The starting design was a nanobody modelled against a helix-turn-helix transcriptional regulator from Megamonas, with all three of its binding loops (CDRs) on the target. All structures and outcomes described here were computed, with a model scoring each interface, and none was measured.

Target sequence: MSRLQVFILAELNVAQAFKKVRGITVKELADRIPIKSPVDTVYRNIKILIDEGFVEKGIKVGKSDSYYITEAGIVALKKEKN

Starting nanobody: QVQLQESGGGLVQAGGSLRLSCAASGTISSAKLMGWYRQAPGKEREFVAAITKRGYTLYADSVKGRFTISRDNAKNTVYLQMNSLKPEDTAVYYCAVKLTGSVYDKSSGYWGQGTQVTVSS

Predicted structure:
Amino acid sequence: MSRLQVFILAELNVAQAFKKVRGITVKELADRIPIKSPVDTVYRNIKILIDEGFVEKGIKVGKSDSYYITEAGIVALKKEKN
Amino acid sequence: QVQLQESGGGLVQAGGSLRLSCAASGTISSAKLMGWYRQAPGKEREFVAAITKRGYTLYADSVKGRFTISRDNAKNTVYLQMNSLKPEDTAVYYCAVKLTGSVYDKSSGYWGQGTQVTVSS
Repeated sequence: MSRLQVFILAELNVAQAFKKVRGITVKELADRIPIKSPVDTVYRNIKILIDEGFVEKGIKVGKSDSYYITEAGIVALKKEKN
Repeated sequence: QVQLQESGGGLVQAGGSLRLSCAASGTISSAKLMGWYRQAPGKEREFVAAITKRGYTLYADSVKGRFTISRDNAKNTVYLQMNSLKPEDTAVYYCAVKLTGSVYDKSSGYWGQGTQVTVSS
């Protein structure tokens, strides 16, 4: 995984975004991760993490999609932190 | 469009071992996980083990250290090696192909017909 992908998973994990109703928007993720990244770049990496099965789409927050980390994503994050 | 064929179930004494196999056919390019669930009579189907596209493995706490999931990508086949079997492992074991990395979301995926595992004391 890329460094940005690891930071995205780590932030979802810290925020306890483990289910649809606790999803976090791309804007909130971009604001919270320790690397400054454009919202579009964060979103493109979220799509990659969804394809891997590590992230899923949550409920909408207003007009914005939200995202949460899956059990597979938590395992992947733990392996990267070794 | 995905067909799952399980094999390897049977009767075994406590402390024994079994190896389950599940061959997948059809279109699996959108699969996020392949894995195993089990259901004892009168109980809900519960998660046992899964493997991701990258090969990360997930296990239920009740089987950690005793069960090992593996995958043969050339054959689209997933295996569950079950060691140190206990009577509480007795269940019908279902192969699954999941369209999400959420192991507890039962609504998205494909299921096999199940294979009986019986562990006698």

Residues are numbered sequentially along each chain, not by an antibody scheme. CDR1 rested Lys32 against target Asp51 and Gly53. In CDR2, Lys53 and Arg54 formed salt bridges with target Asp51 and Glu52, respectively, while binder Tyr56 and Leu58 lay along the target helix that includes Glu71 to Lys79. CDR3 hydrogen-bonded to target Glu56 through Thr100 and met the start of that helix with Gly101, Val103 and Tyr104.

## Design 1: Tyr56Arg

Arginine replaced binder Tyr56, which lay against target Phe54, Ala76 and Lys79. Predicted affinity decreased sharply, and the nanobody could no longer be placed reliably. This largely nonpolar patch probably suited an aromatic ring better than a flexible, charged side chain.

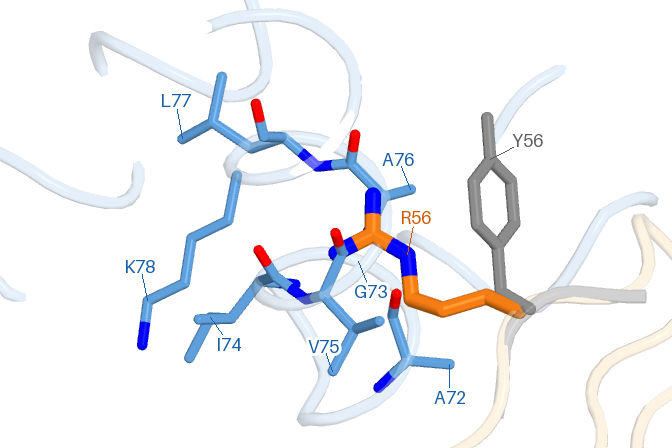
Tyr56Arg laid onto the earlier pose, with the old side chain gray, the new one orange and target residues Ala72 to Lys78 blue. Throughout, dashed lines are the polar contacts of just the one model drawn; the description keeps to bonds found in a majority of the models.

## Design 2: Leu58Trp

Leu58 in CDR2, which touched target Glu71, Ala72 and Val75, was enlarged to tryptophan. The result was inferior to the starting design by the score. Tryptophan reached the same residues, and binder Gly101 gained a backbone hydrogen bond to target Glu56, but binder Arg54 lost contact with target Phe54. The larger ring may have shifted how the loops sat.

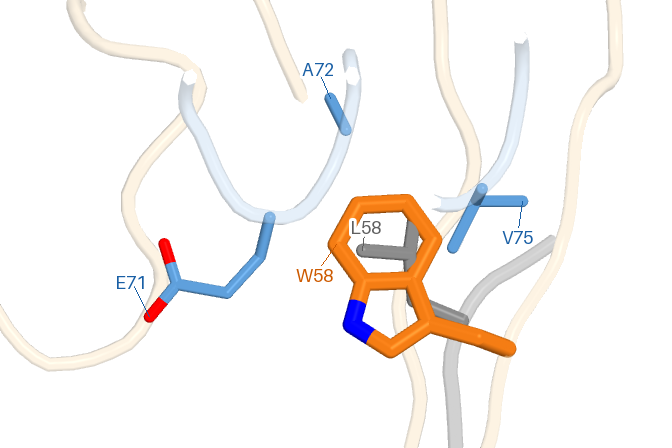
Leu58Trp beside target Glu71, Ala72 and Val75.

## Design 3: Ser102Arg

Ser102 in CDR3 only grazed target Glu56, Tyr68, Thr70 and Glu71. With arginine in its place, predicted affinity increased over the start, and the substitution was carried forward.

Arg102 lay against target Glu56, Tyr68 and Thr70, forming a salt bridge with the glutamate and a hydrogen bond with the tyrosine. Binder Thr52 also met target Phe54, and the backbone of binder Gly101 bonded to target Glu56. Arginine's length and positive charge likely engaged a site that serine could scarcely reach.

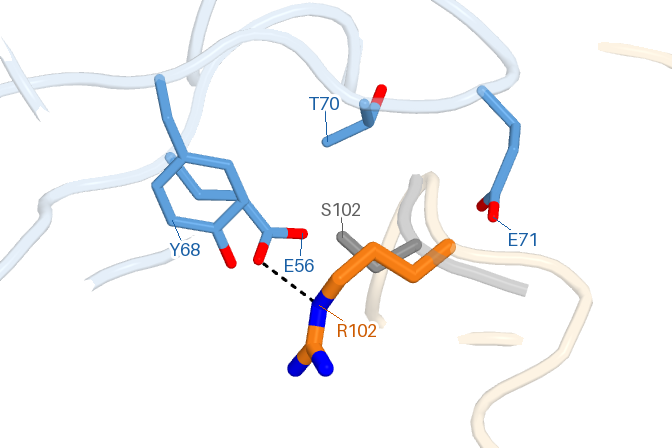
Ser102Arg with target Glu56, Tyr68, Thr70 and Glu71.

## Design 4: Arg54Leu

In the best design so far, Arg54 of CDR2 leaned on target Glu52. Changing it to leucine left predicted affinity about the same, so arginine stayed. Leucine touched both Glu52 and Phe54 of the target, suggesting that nonpolar contact could serve here without a positive charge.

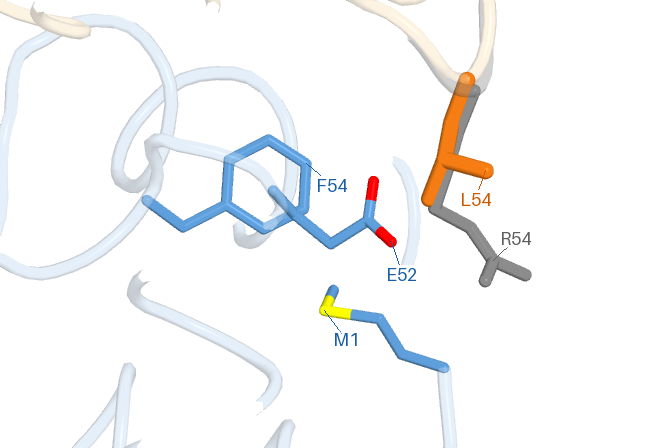
Arg54Leu near target Met1, Glu52 and Phe54.

## Design 5: Thr100Ser

Binder Thr100, hydrogen-bonded to target Glu56, was trimmed to serine. The design was about level with the best so far by the score and was not adopted. Serine kept the bond, so threonine's methyl group apparently contributed little.

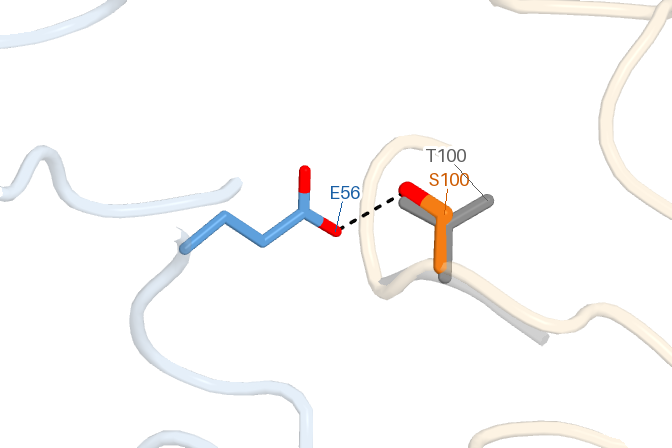
Thr100Ser beside target Glu56.

## Design 6: Leu58Trp with Arg102

Tryptophan again replaced binder Leu58 over target Glu71, Ala72 and Val75, this time with binder Arg102 present. Predicted affinity fell far below that of the best design so far. The ring touched target Ala72 and Val75 but not Glu71, and binder Thr100 lost its hydrogen bond to target Glu56. In both backgrounds, extra bulk here seemed to disturb contacts elsewhere.

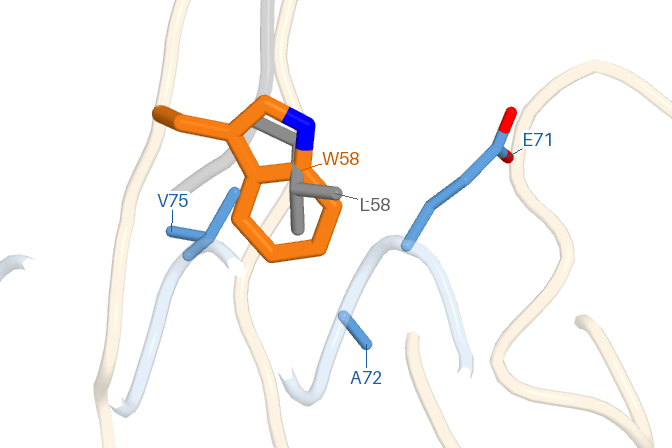
Leu58Trp with target Glu71, Ala72 and Val75.

## Design 7: Val103Pro

Proline replaced Val103 in CDR3, which touched target Glu71 and bonded to it through the backbone. This design was superior by the score and became the best so far, carrying Ser102Arg/Val103Pro forward.

Proline, which has no backbone NH, gave up the hydrogen bond but stayed against target Glu71. Binder Arg102 gained contact with that glutamate, while binder Tyr104 lost it. These exchanges did not clearly explain the gain; proline may have stiffened the loop in a suitable shape.

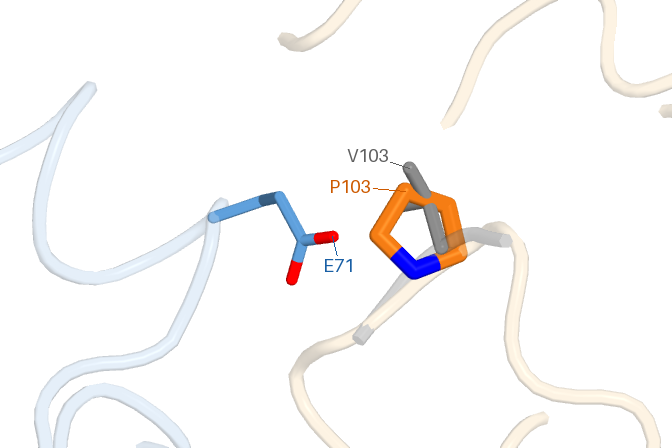
Val103Pro next to target Glu71.

## Design 8: Arg102Tyr

Binder Arg102, which paired with target Glu56, hydrogen-bonded to Tyr68 and touched Thr70 and Glu71, was changed to tyrosine. A large decrease in predicted affinity followed. No dependable pose emerged, plausibly because a neutral ring could not replace the salt bridge.

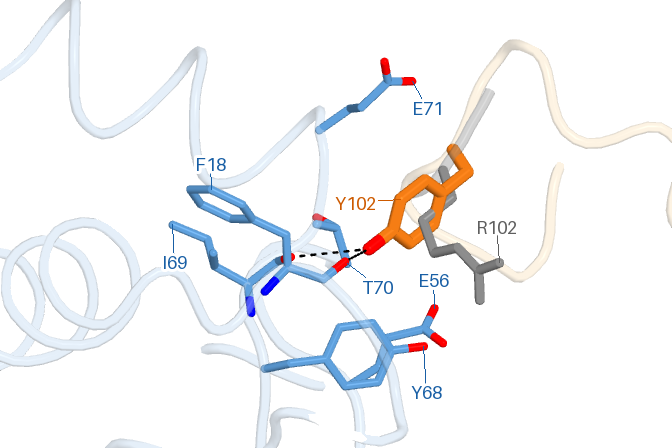
Arg102Tyr among target residues including Glu56, Tyr68, Thr70 and Glu71.

## Design 9: Gly101Phe

Phenylalanine replaced Gly101 in CDR3, whose backbone hydrogen-bonded to target Glu56 and to the backbone of target Ala72. By the score, this was far inferior to the best design so far. The nanobody's placement became uncertain. Such a close backbone approach probably left no room for a ring.

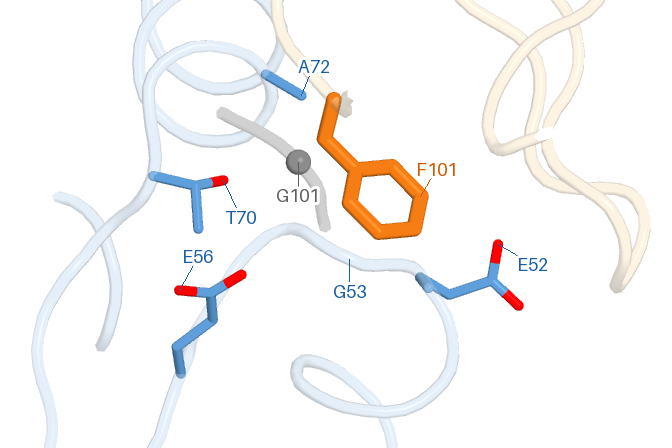
Gly101Phe with target Glu52, Gly53, Glu56, Thr70 and Ala72.

## Design 10: Arg54Tyr

Binder Arg54, now resting on target Glu52 and Phe54, was exchanged for tyrosine. Predicted affinity decreased steeply. Tyrosine kept only the contact with target Glu52, and binder Thr52 also parted from target Phe54. Since leucine had been tolerated, the ring's shape was a likelier cause than the lost charge.

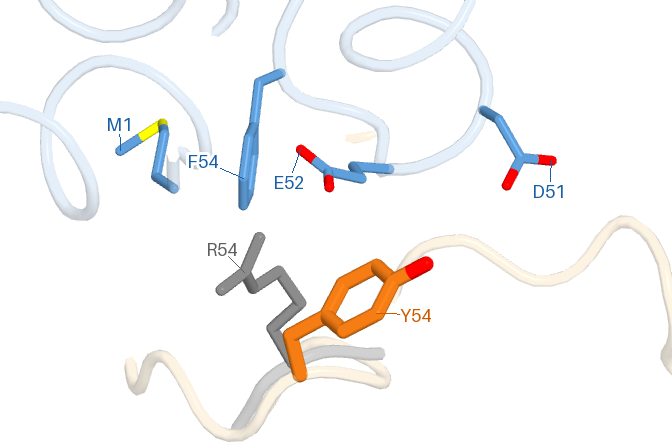
Arg54Tyr near target Met1, Asp51, Glu52 and Phe54.

## Design 11: Arg54Pro

The same binder arginine, lying against target Glu52 and Phe54, was changed to proline. The score hardly distinguished this from the best design so far, which was retained. Proline preserved both contacts, supporting the idea that fit mattered more than charge here.

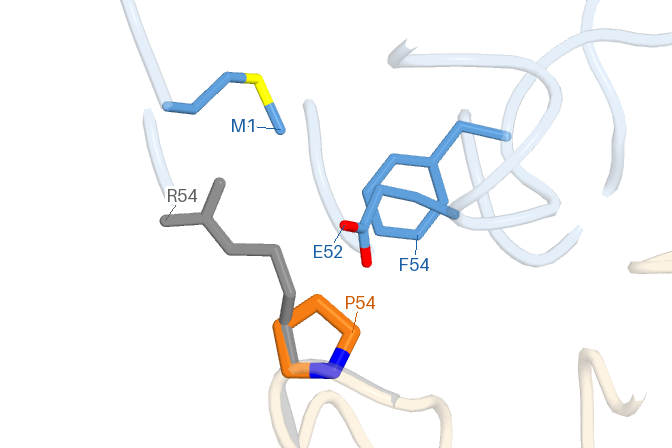
Arg54Pro beside target Met1, Glu52 and Phe54.

## Design 12: Lys32Tyr

Lys32 in CDR1 hydrogen-bonded to the backbone of target Asp51 and touched target Gly53. Substituting tyrosine greatly decreased predicted affinity and left no trustworthy pose. A slender, flexible lysine could probably reach the backbone carbonyl in a way that a rigid ring could not.

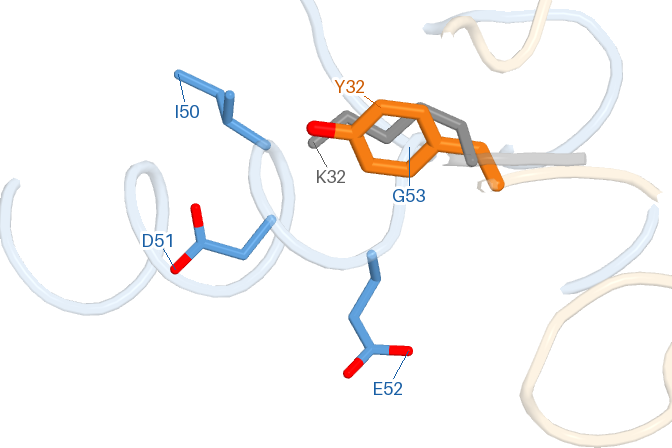
Lys32Tyr with target Ile50, Asp51, Glu52 and Gly53.

## Design 13: Ser29Asn

Asparagine replaced Ser29, a CDR1 residue with no consistent hold on the target. Predicted affinity was essentially unchanged, and serine was kept. Asparagine found no lasting partner either, as expected for a position outside the interface.

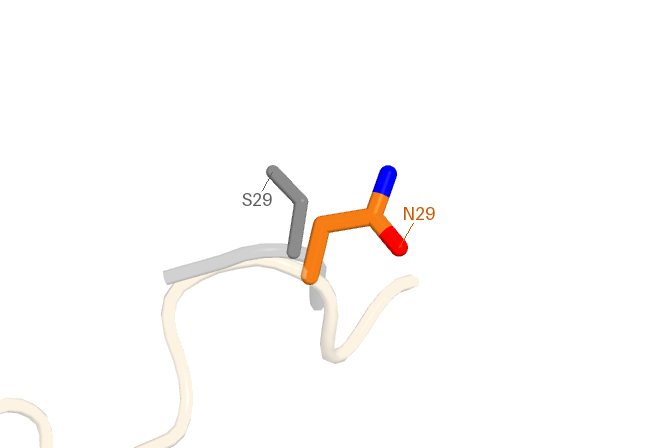
Ser29Asn, with no target residue close enough to be drawn.

## Design 14: Gly101His

Histidine took the place of binder Gly101, whose backbone bonded to target Glu56 and Ala72. The design proved far inferior by the score, and its binding arrangement was unresolved. Although more polar than phenylalanine, histidine presumably met the same shortage of space.

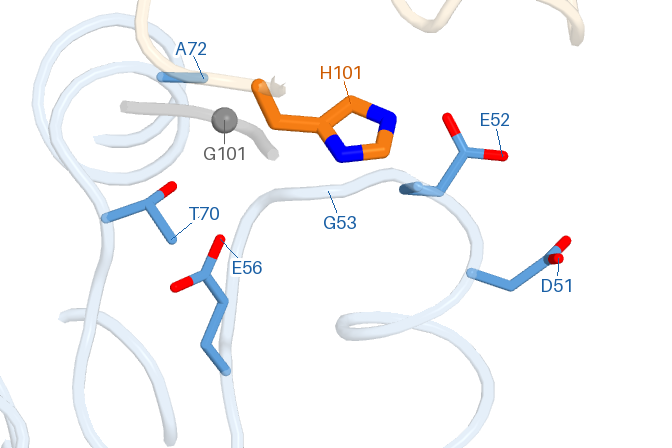
Gly101His among target residues including Gly53, Glu56, Thr70 and Ala72.

## Design 15: Tyr56Phe

In the best design so far, binder Tyr56 touched target Phe54, Ala76 and Lys79 and also hydrogen-bonded to target Glu80. Phenylalanine removed only its hydroxyl. Predicted affinity decreased by a wide margin. The ring kept its packing partners but lost the bond to Glu80, suggesting that this position needed the hydroxyl and that packing alone was insufficient.

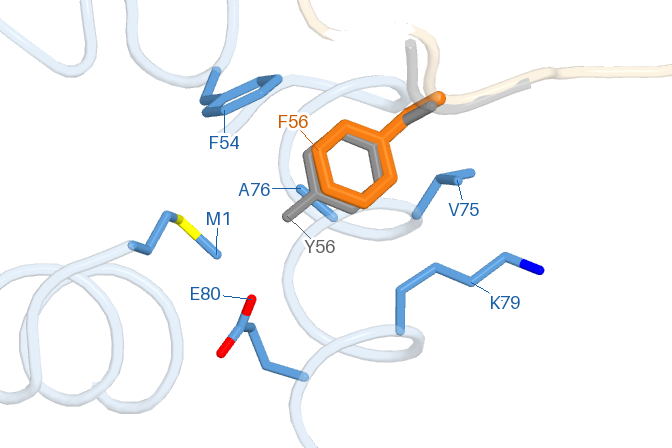
Tyr56Phe with target residues including Phe54, Ala76, Lys79 and Glu80.

## Design 16: Arg102Leu

Leucine replaced binder Arg102, the partner of target Glu56 and Tyr68 and a neighbour of Thr70 and Glu71. The score put this design far below the best so far, and no reliable complex was obtained. Like tyrosine, leucine offered nonpolar surface without a positive charge, again pointing to the importance of arginine's polar interactions.

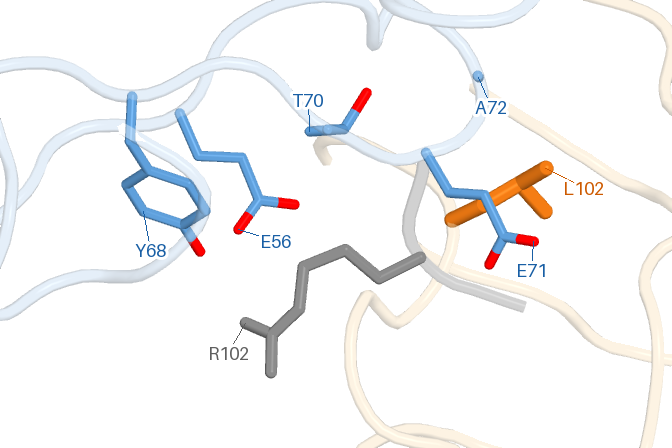
Arg102Leu near target Glu56, Tyr68, Thr70, Glu71 and Ala72.

## Design 17: Ser29Pro

Binder Ser29, which made no persistent target contact, became proline. Predicted affinity held roughly steady, and the substitution was not taken forward. Proline also stayed clear of the target, and CDR1 apparently accommodated its more restricted backbone.

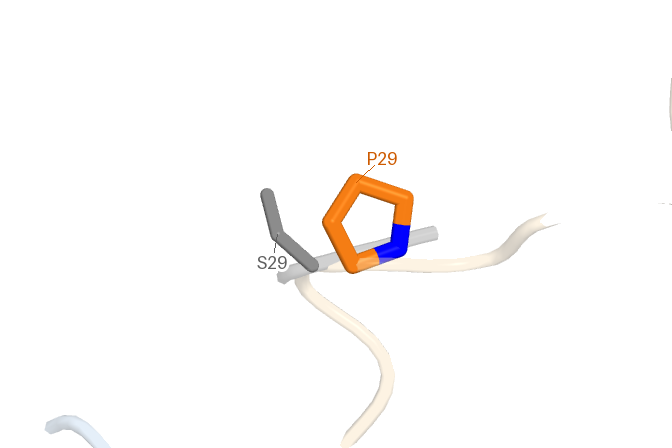
Ser29Pro, with no target residue near enough to show.

## Design 18: Gly101Asp

Aspartate was introduced at binder Gly101, where the backbone bonded to target Glu56 and Ala72. There was a large drop in predicted affinity, with no well-defined pose. Repulsion from target Glu56 may have contributed, but crowding would also account for the earlier results at this position.

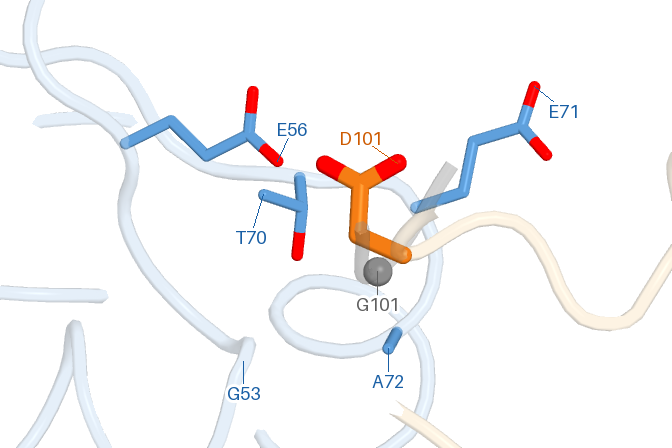
Gly101Asp with target Gly53, Glu56, Thr70, Glu71 and Ala72.

## Design 19: Gly101Leu

Binder Gly101, with its backbone links to target Glu56 and Ala72, was changed to leucine. By the score, the result was far inferior to the best design so far, and the model could not settle on a placement. Aromatic, polar, acidic and aliphatic replacements had all fared similarly, suggesting a need for glycine's small size or its unusual backbone freedom.

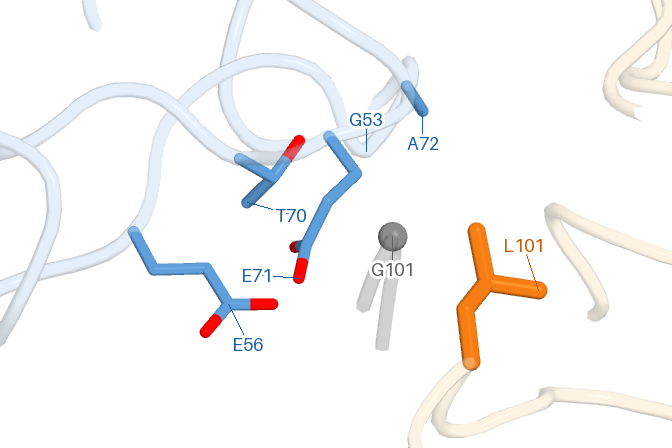
Gly101Leu laid onto the earlier pose, with target Gly53, Glu56, Thr70, Glu71 and Ala72.

## The final design

The best design overall was design 7, Ser102Arg/Val103Pro, whose predicted affinity was far above that of the start and whose interface was modelled with confidence.

Final sequence: QVQLQESGGGLVQAGGSLRLSCAASGTISSAKLMGWYRQAPGKEREFVAAITKRGYTLYADSVKGRFTISRDNAKNTVYLQMNSLKPEDTAVYYCAVKLTGRPYDKSSGYWGQGTQVTVSS

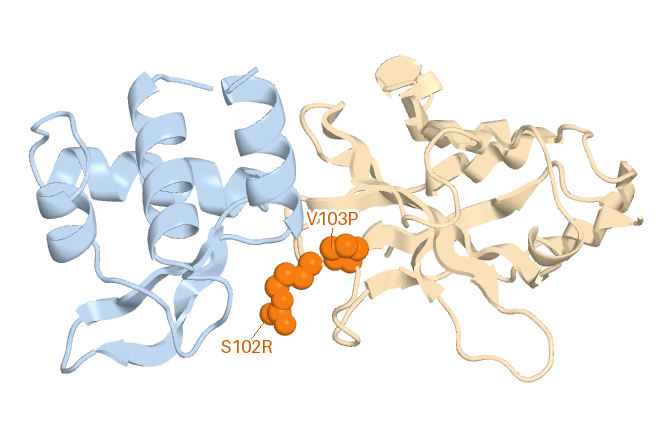
The whole final complex, with the target pale blue, the binder pale orange and the Ser102Arg/Val103Pro side chains as orange spheres.

## What this target wants from a binder

The predictions favored positive charges and hydrogen-bond donors facing the target's acidic residues, together with close packing on its Phe54 and the nearby helix. In CDR3, that meant glycine at 101 for backbone bonding to target Glu56 and Ala72, arginine at 102 to reach target Glu56 and Tyr68, and proline at 103 against target Glu71. Either threonine or serine served at binder position 100.

In CDR2, they favored tyrosine at 56, with its hydroxyl toward target Glu80, and leucine over tryptophan at 58. Binder position 54 accepted arginine, leucine or proline. Binder Lys32 and Lys53 both engaged target Asp51, although Lys53 was never varied, while binder position 29 was indifferent to the changes tried.

The binder changes to avoid, by these predictions, were adding a side chain at 101, swapping Arg102 for a hydrophobic residue, replacing Tyr56 even with phenylalanine, and placing bulky aromatic rings at 32, 54 or 58.